The starting design was a nanobody (VHH) directed at human grifin, and it had no reliably predicted position on that target. Nothing here was measured: the structures and every effect on binding came from computation.

Grifin sequence: MAVQSKAFCAGGLAPGWKLLVQGHADSGEDRFETNFLLETGDIAFHIKPRFSSATVVGNAFQYGRWGPEQVSSIFPLAPGEPFEIEVSWDAEHFHVYAPEHKVLQFPCRQRPLGATTRVRVLSDHCLAQVELAKRGLSWGDRGY

Starting nanobody: QVQLVESGGALVQPGGSLRLSCAASGFTFSSYAMRWYRQAPGKEREWVAGISSDSGYTSYEDSVKGRFTISRDDARNTVYLQMNSLKPEDTAVYYCTTEGTYDSYGFDYWGQGTQVTVSS

Predicted structure:
Amino acid sequence: MAVQSKAFCAGGLAPGWKLLVQGHADSGEDRFETNFLLETGDIAFHIKPRFSSATVVGNAFQYGRWGPEQVSSIFPLAPGEPFEIEVSWDAEHFHVYAPEHKVLQFPCRQRPLGATTRVRVLSDHCLAQVELAKRGLSWGDRGY
Amino acid sequence: QVQLVESGGALVQPGGSLRLSCAASGFTFSSYAMRWYRQAPGKEREWVAGISSDSGYTSYEDSVKGRFTISRDDARNTVYLQMNSLKPEDTAVYYCTTEGTYDSYGFDYWGQGTQVTVSS
């Protein structure tokens, strides 16, 4: 299992940025998730593609419990194929894109956004890149 | 298979102290944050304390801050909760958990818990 973590700049999570995750789906295993973390271990946004159901799940973990799931049937991964997932955010939502797909829009449940200090990607798949970048190169900016 | 075994709960008088332990197996313990939760009868499970994987950060629910201390021993795959100045409202079953338990299709990796009862 690969683990990659990125810290946000001083002041934590801010609009105008994205996370790019690129890799290769080596199997139909479900161990691939991204967690936007507070120092407390709370999760402002959890995103998990589930190969077993071909869905993408979004949730948050606050005050010791998971909230209600949001589930998308748009599943942009296939075993044996390269994949690319972009997560961007603004003051109101997290947005998840893949090439030619808007996958999920998840309302922010955690305030302030700046309390979220890092992102952690856990994967059994091969990861080629995990990168924080300025928004403006996202799939969402291409009209999806 | 993730397993979490809590121990150390007892009946104590108000103002007393207890040290809870949680033995963990089935995952790389040193790579994950650990947390304590508690559940009083008829209430939802609530977060109590957390500790990061490198022990660099600890955090506490407001009502236990200054009284409870979370710690970990990576060599023994064990997380602890030292509870001092116990109050009747601390009466609950205490559970440990680890970061990432959600990815099991909503299955909780909760143990049996350990009962703490604070009464005179």

Residues are numbered sequentially along each chain, not by an antibody scheme. Each design was built on, and compared with, the best one so far, called the parent sequence.

## Design 1: S53D

S53D replaced a CDR2 serine whose contacts were unknown. The substitution was predicted to enhance affinity and was carried forward. The pose remained uncertain, so it is only an inference that the new carboxylate suited a basic part of grifin.

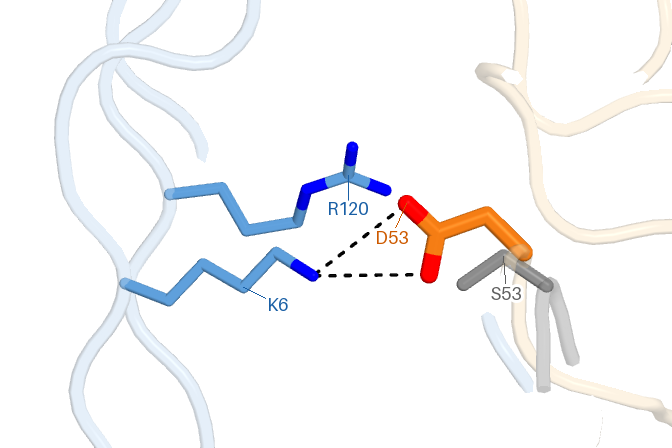
S53D with grifin Lys6 and Arg120; in the close-ups, old side chains are gray, new ones orange and target residues blue. Throughout, dashed lines are the polar contacts of just the one model drawn; the discussion ignores those that don't recur across predictions.

## Design 2: E99M and T101W

E99M and T101W put large hydrophobic side chains at two polar CDR3 positions with no assignable partners. The variant's estimated affinity was lower than that of the parent sequence, which was kept. No dependable pose emerged to explain the loss.

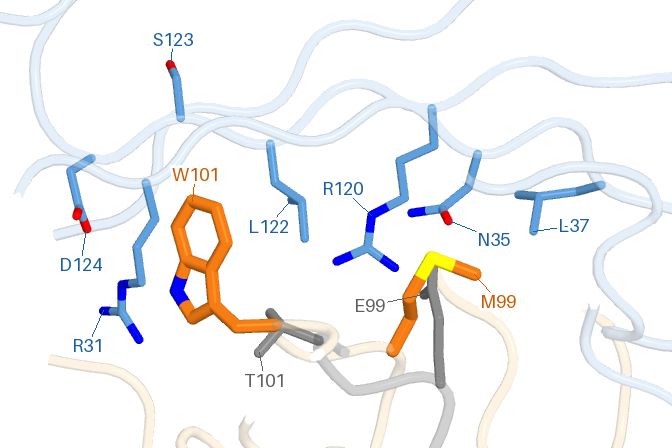
T101W and E99M with grifin Arg31, Leu37, Arg120 and Leu122.

## Design 3: E99F and T101W

E99F and T101W changed the same two residues, this time making both aromatic. The modelled complex weakened, and the pair was dropped. Placement was again unresolved, and neither substitution could be blamed individually.

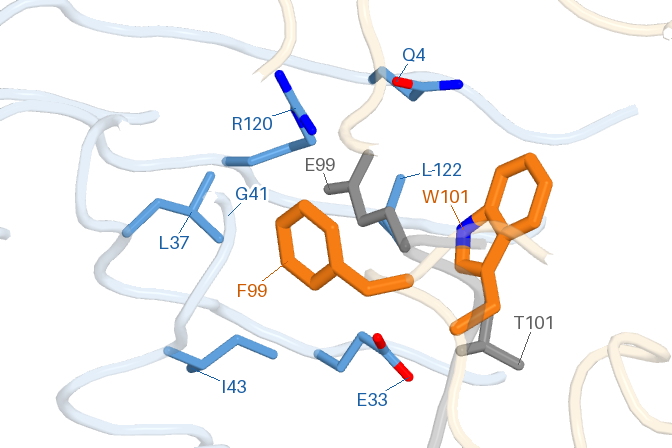
E99F and T101W with grifin Glu33, Leu37, Ile43, Arg120 and Leu122.

## Design 4: D53E, T101S and D103Y

D53E lengthened the CDR2 acid, while in CDR3 T101S removed a methyl group and D103Y traded a charge for a ring. The old residues' contacts were undefined. Binding was expected to diminish, so the parent sequence stood. Losing an aspartate may have mattered, but there was no trustworthy pose to check.

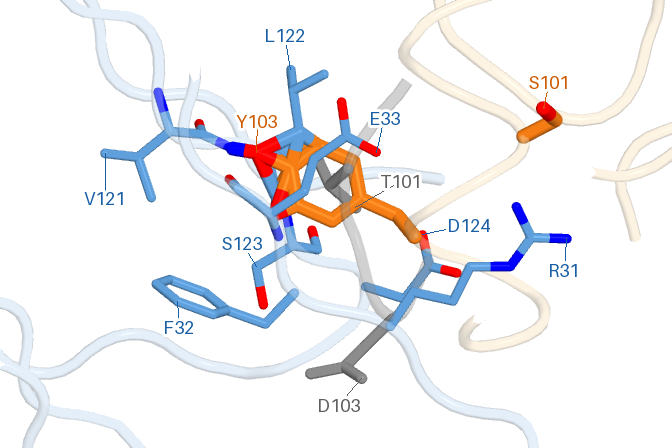
D103Y and T101S with grifin Arg31, Glu33 and Leu122, the old binder overlaid on the new pose.

## Design 5: Y57S

Y57S shrank a CDR2 tyrosine with no known partner to a serine. The prediction was affinity-neutral, and the substitution was not adopted. With the nanobody still unplaced, this suggested only that the ring contributed little in this background.

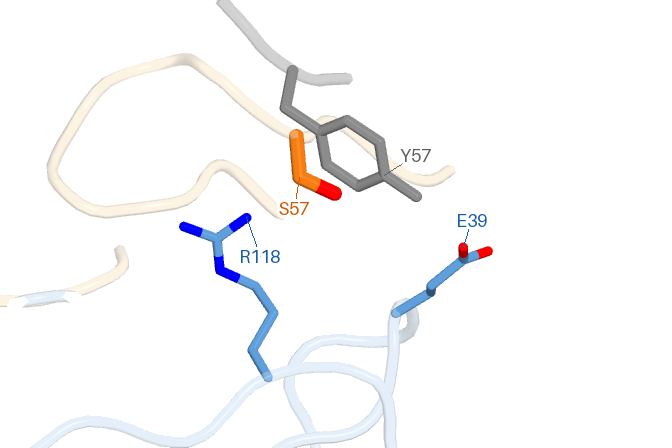
Y57S with grifin Glu39 and Arg118.

## Design 6: A33D, G50Y and T101W

A33D in CDR1, G50Y in CDR2 and T101W in CDR3 enlarged three small residues, none with established contacts. Estimated affinity was far higher than that of the parent sequence, and all three were carried forward.

The nanobody now took a well-defined position. Its Asp33 formed a salt bridge with grifin Arg120, and its Tyr50 lay against grifin Thr40 and Gly41 while hydrogen-bonding to Arg118. Glycine leaves backbone exposed for a flat ring to cover. Binder Trp101 made no persistent contact, so the other two were the likelier contributors, although none was tested alone.

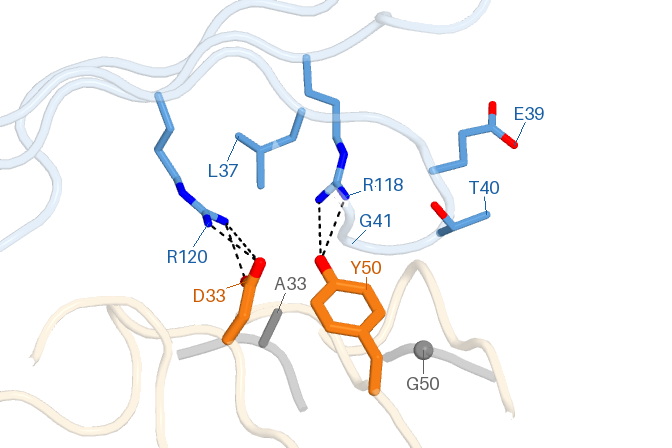
G50Y and A33D with grifin Thr40, Gly41, Arg118 and Arg120.

## Design 7: Y57S and T97A

Y57S returned alongside T97A in CDR3. Binder Tyr57 had rested against grifin Glu39 and Arg118, whereas Thr97 had no lasting target contact. With these substitutions the modelled complex strengthened, and this became the parent sequence.

Ser57 kept the contact with grifin Glu39, and Ala97 gained none. Binder Ser104 added a hydrogen bond to grifin Asn59 and contact with Glu69, while binder Tyr32 moved from grifin Leu122 to Val3. The benefit may therefore have come from the loops settling differently.

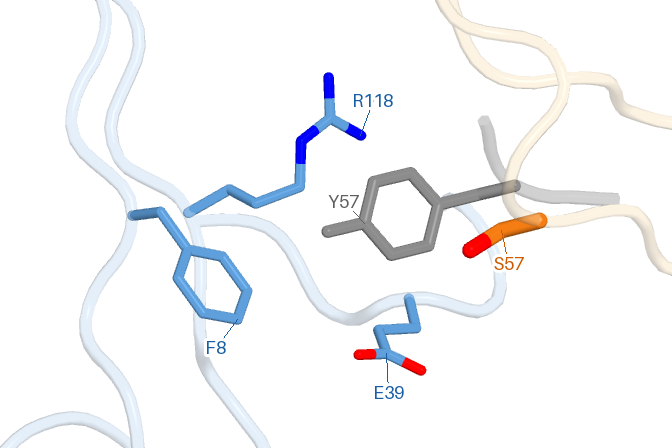
Y57S with grifin Phe8, Glu39 and Arg118.

## Design 8: Y32I, Y50Q and Y102I

Y32I, Y50Q and Y102I removed one tyrosine from each CDR. Tyr32 had touched grifin Val3 and hydrogen-bonded to the Met1 backbone, Tyr50 had held grifin Thr40, Gly41 and Arg118, and Tyr102 had leaned on grifin Phe61 and Trp66. Binding was expected to be greatly diminished, and the design was discarded. The defined pose vanished, plausibly because the replacements could not reproduce the broad packing of aromatic rings.

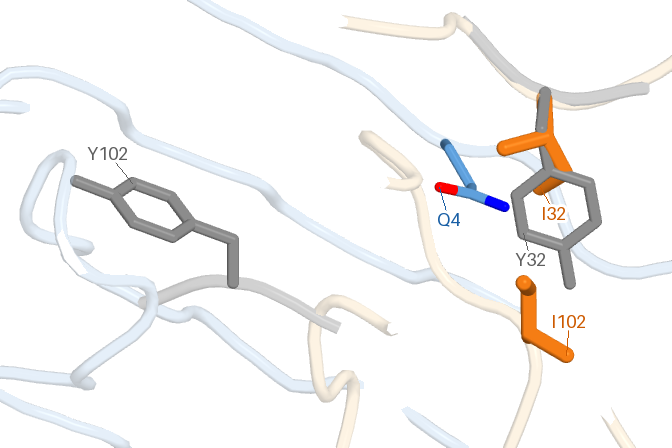
Y32I and Y102I with grifin Gln4, the old binder overlaid on the new pose.

## Design 9: Y32I, Y50S, S52Q and D103M

Y32I and Y50S removed two of those tyrosines, together with S52Q in CDR2 and D103M in CDR3. Binder Ser52 had grazed grifin Arg118. Asp103 had formed salt bridges with grifin Lys48 and Arg50 and a backbone hydrogen bond to Trp66. The set was predicted to be strongly affinity-reducing and was rejected.

The pose was lost even with Tyr102 retained. Designs 8 and 9 both removed binder Tyr32 and Tyr50, which implicated those residues without separating their effects from the other changes.

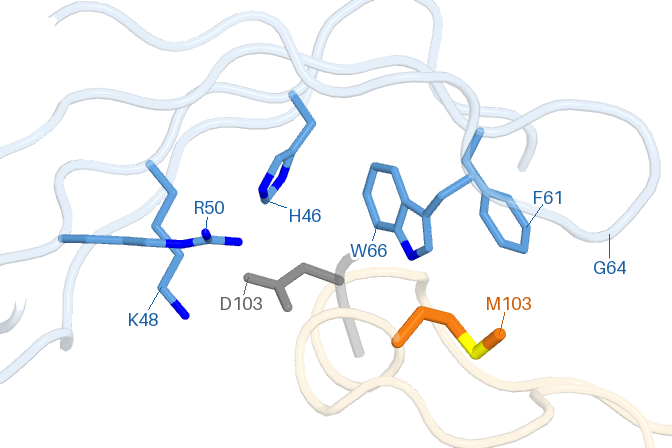
D103M with grifin Lys48, Arg50, Phe61 and Trp66.

## Design 10: Y32H, T98K, E99M, S104R and Y105G

Y32H in CDR1 accompanied T98K, E99M, S104R and Y105G in CDR3. Tyr32 had engaged grifin's N-terminus, and Thr98 had no regular partner. Glu99 had paired with grifin Arg120 and touched Leu122, Ser104 had hydrogen-bonded to grifin Asn59 and Glu69, and Tyr105 had rested on grifin Arg50. Estimated affinity exceeded that of the parent sequence, and all five were kept.

The pose shifted. Met99 lay against grifin Ile43, Phe61 and Trp66, a hydrophobic patch suited to its flexible, nonpolar chain. Binder Arg35 reached grifin Phe61, and framework Tyr37 hydrogen-bonded to the grifin Gly64 backbone. His32 and Lys98 held no stable contacts, Gly105 only brushed grifin Trp66, and Arg104 sat near the like-charged grifin Arg50. Binder Asp33 and Asp103 lost their bridges to grifin Arg118 and Lys48, respectively.

The new packing presumably outweighed these costs. Met99 and Trp101 had fared poorly together in design 2, so their value apparently depended on the surrounding sequence.

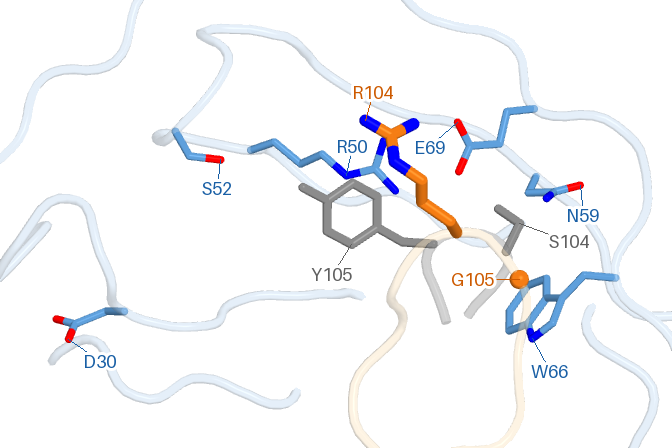
S104R and Y105G with grifin Arg50, Asn59, Trp66 and Glu69.

## Design 11: S31D

S31D added an acid in CDR1, where serine had lightly touched grifin Gln4. The modelled complex stayed about as strong, and the parent sequence was retained. Asp31 formed a salt bridge with grifin Lys6 and backbone hydrogen bonds to Gln4 and Lys6, and the bridges to grifin Arg118 and Lys48 returned. These pairings perhaps only repaid the cost of stripping water from the charges.

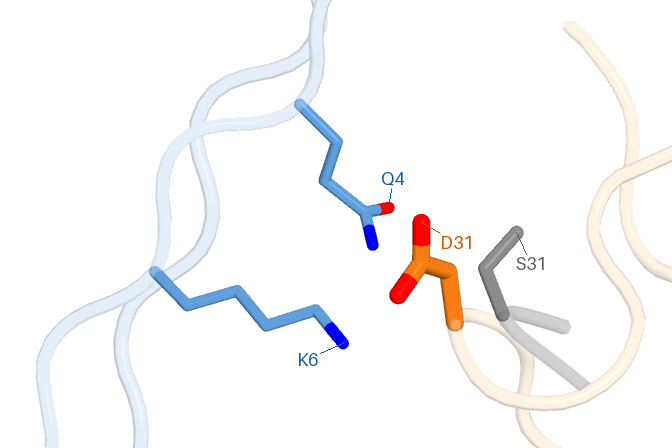
S31D with grifin Gln4 and Lys6.

## Design 12: S57R, W101E and D103Q

S57R in CDR2 was combined with W101E and D103Q in CDR3. Ser57 had contacted grifin Glu39, and Asp103 had skimmed grifin Arg50. In the shifted pose, Trp101 had covered grifin Ala2, Arg31, Glu33, Leu122 and Ser123. Binding was expected to diminish, and the design was set aside.

Arg57 paired with grifin Glu39 but approached the positive Arg118. Glu101 exchanged broad packing for a salt bridge with grifin Arg31, and Gln103 made only glancing contacts. Repulsion and lost packing may both have contributed.

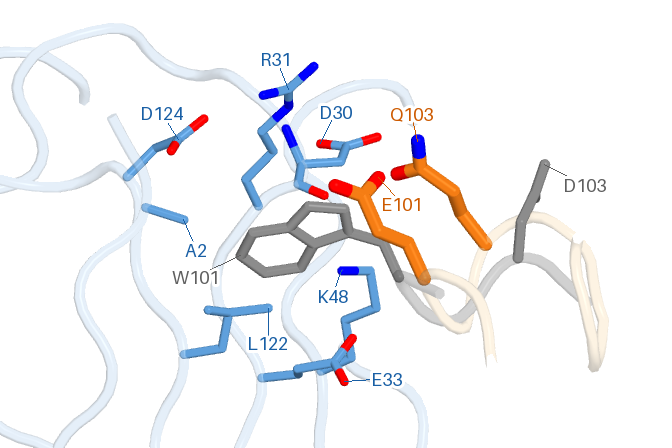
W101E and D103Q with grifin Asp30, Arg31, Glu33 and Lys48.

## Design 13: W101D and G106M

W101D replaced the same tryptophan, and G106M replaced a CDR3 glycine at the edge of grifin Trp66. The pair was predicted to be affinity-neutral and was not kept.

Asp101 bridged to grifin Arg31 and Lys48, though close to the acidic Glu33, while Met106 found no consistent partner. Binder Asp103 gained a bridge to grifin Arg50, and Ser57 a hydrogen bond to grifin Glu39. Polar contacts may thus have compensated for the missing ring.

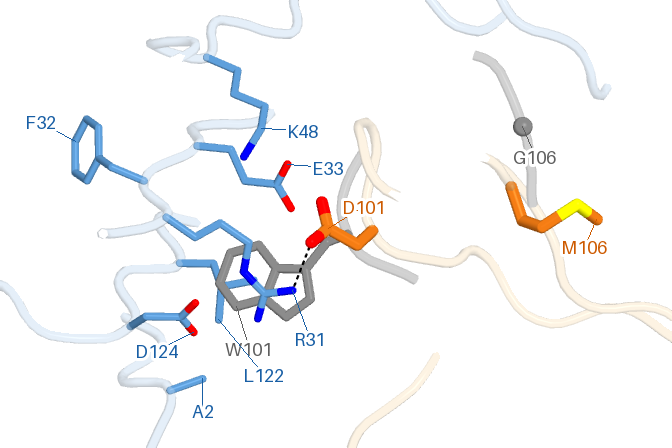
W101D and G106M with grifin Arg31, Glu33 and Lys48.

## Design 14: K98R

K98R preserved the charge at a CDR3 position without sustained target contact. Estimated affinity was close to that of the parent sequence, which remained in place. Arg98 did not engage grifin either, the likely reason that little changed overall.

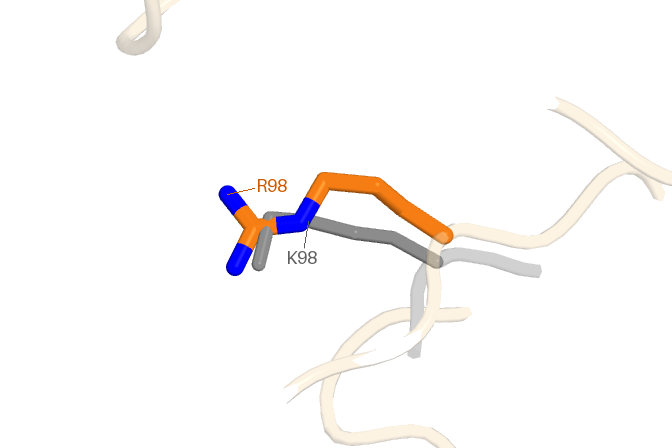
K98R, with no grifin residue near enough to draw.

## Design 15: M99L

M99L introduced a branched side chain where the CDR3 methionine had spanned grifin Ile43, Phe61 and Trp66. The modelled complex weakened slightly, and methionine stayed. Leu99 reached only Phe61, suggesting that length and flexibility mattered on this patch. Salt bridges from binder Asp103 to grifin Lys48 and Arg50 apparently did not make up the difference.

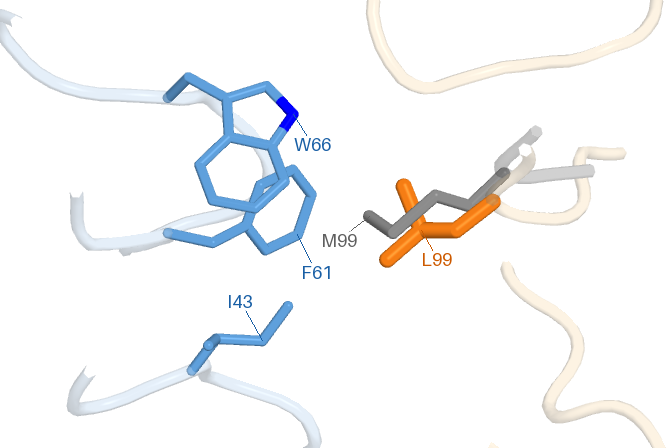
M99L with grifin Ile43, Phe61 and Trp66.

## The resulting nanobody

Design 10 was the best overall, with predicted binding far better than at the start. It carried Y32H, A33D, G50Y, S53D, Y57S, T97A, T98K, E99M, T101W, S104R and Y105G.

Final sequence: QVQLVESGGALVQPGGSLRLSCAASGFTFSSHDMRWYRQAPGKEREWVAYISDDSGSTSYEDSVKGRFTISRDDARNTVYLQMNSLKPEDTAVYYCAKMGWYDRGGFDYWGQGTQVTVSS

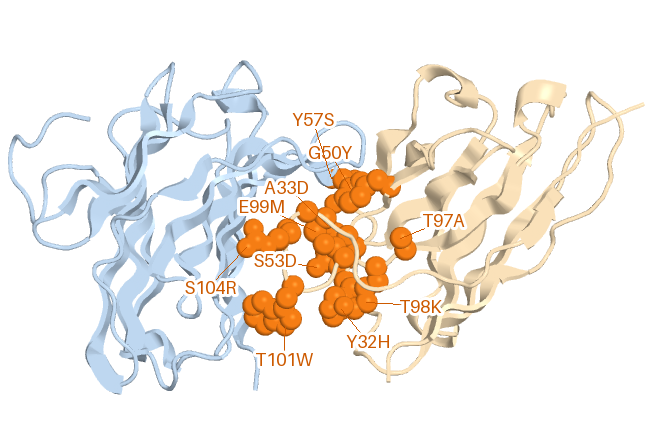
The whole final complex, with grifin pale blue, the nanobody pale orange and side chains that differ from the start as orange spheres.

The predictions favored acids at binder positions 33 and 53, both pairing with grifin Arg120 and the latter also with Lys6. They favored tyrosine at 50, over grifin Thr40 and Gly41, and a long, flexible hydrophobic residue at 99, against grifin Ile43, Phe61 and Trp66. Binder Tyr102 combined packing against grifin His46, Lys48, Val57 and Trp66 with hydrogen bonds to Asn59 and Glu69. Tryptophan at 101 packed broadly, although aspartate did about as well alongside G106M. Framework Tyr37, Glu44, Arg45 and Trp47 held the grifin loop from Tyr63 to Arg65.

The predictions argued most strongly against removing several interface tyrosines together. They also disfavored the combination that placed an arginine at 57, beside grifin Arg118, and, mildly, leucine at 99. Once the final pose was established, variants that added salt bridges or relieved the like-charge contact of binder Arg104 brought no net gain. The favored binder therefore kept its aromatic and hydrophobic packing, with aspartates facing grifin Arg120 and Lys6.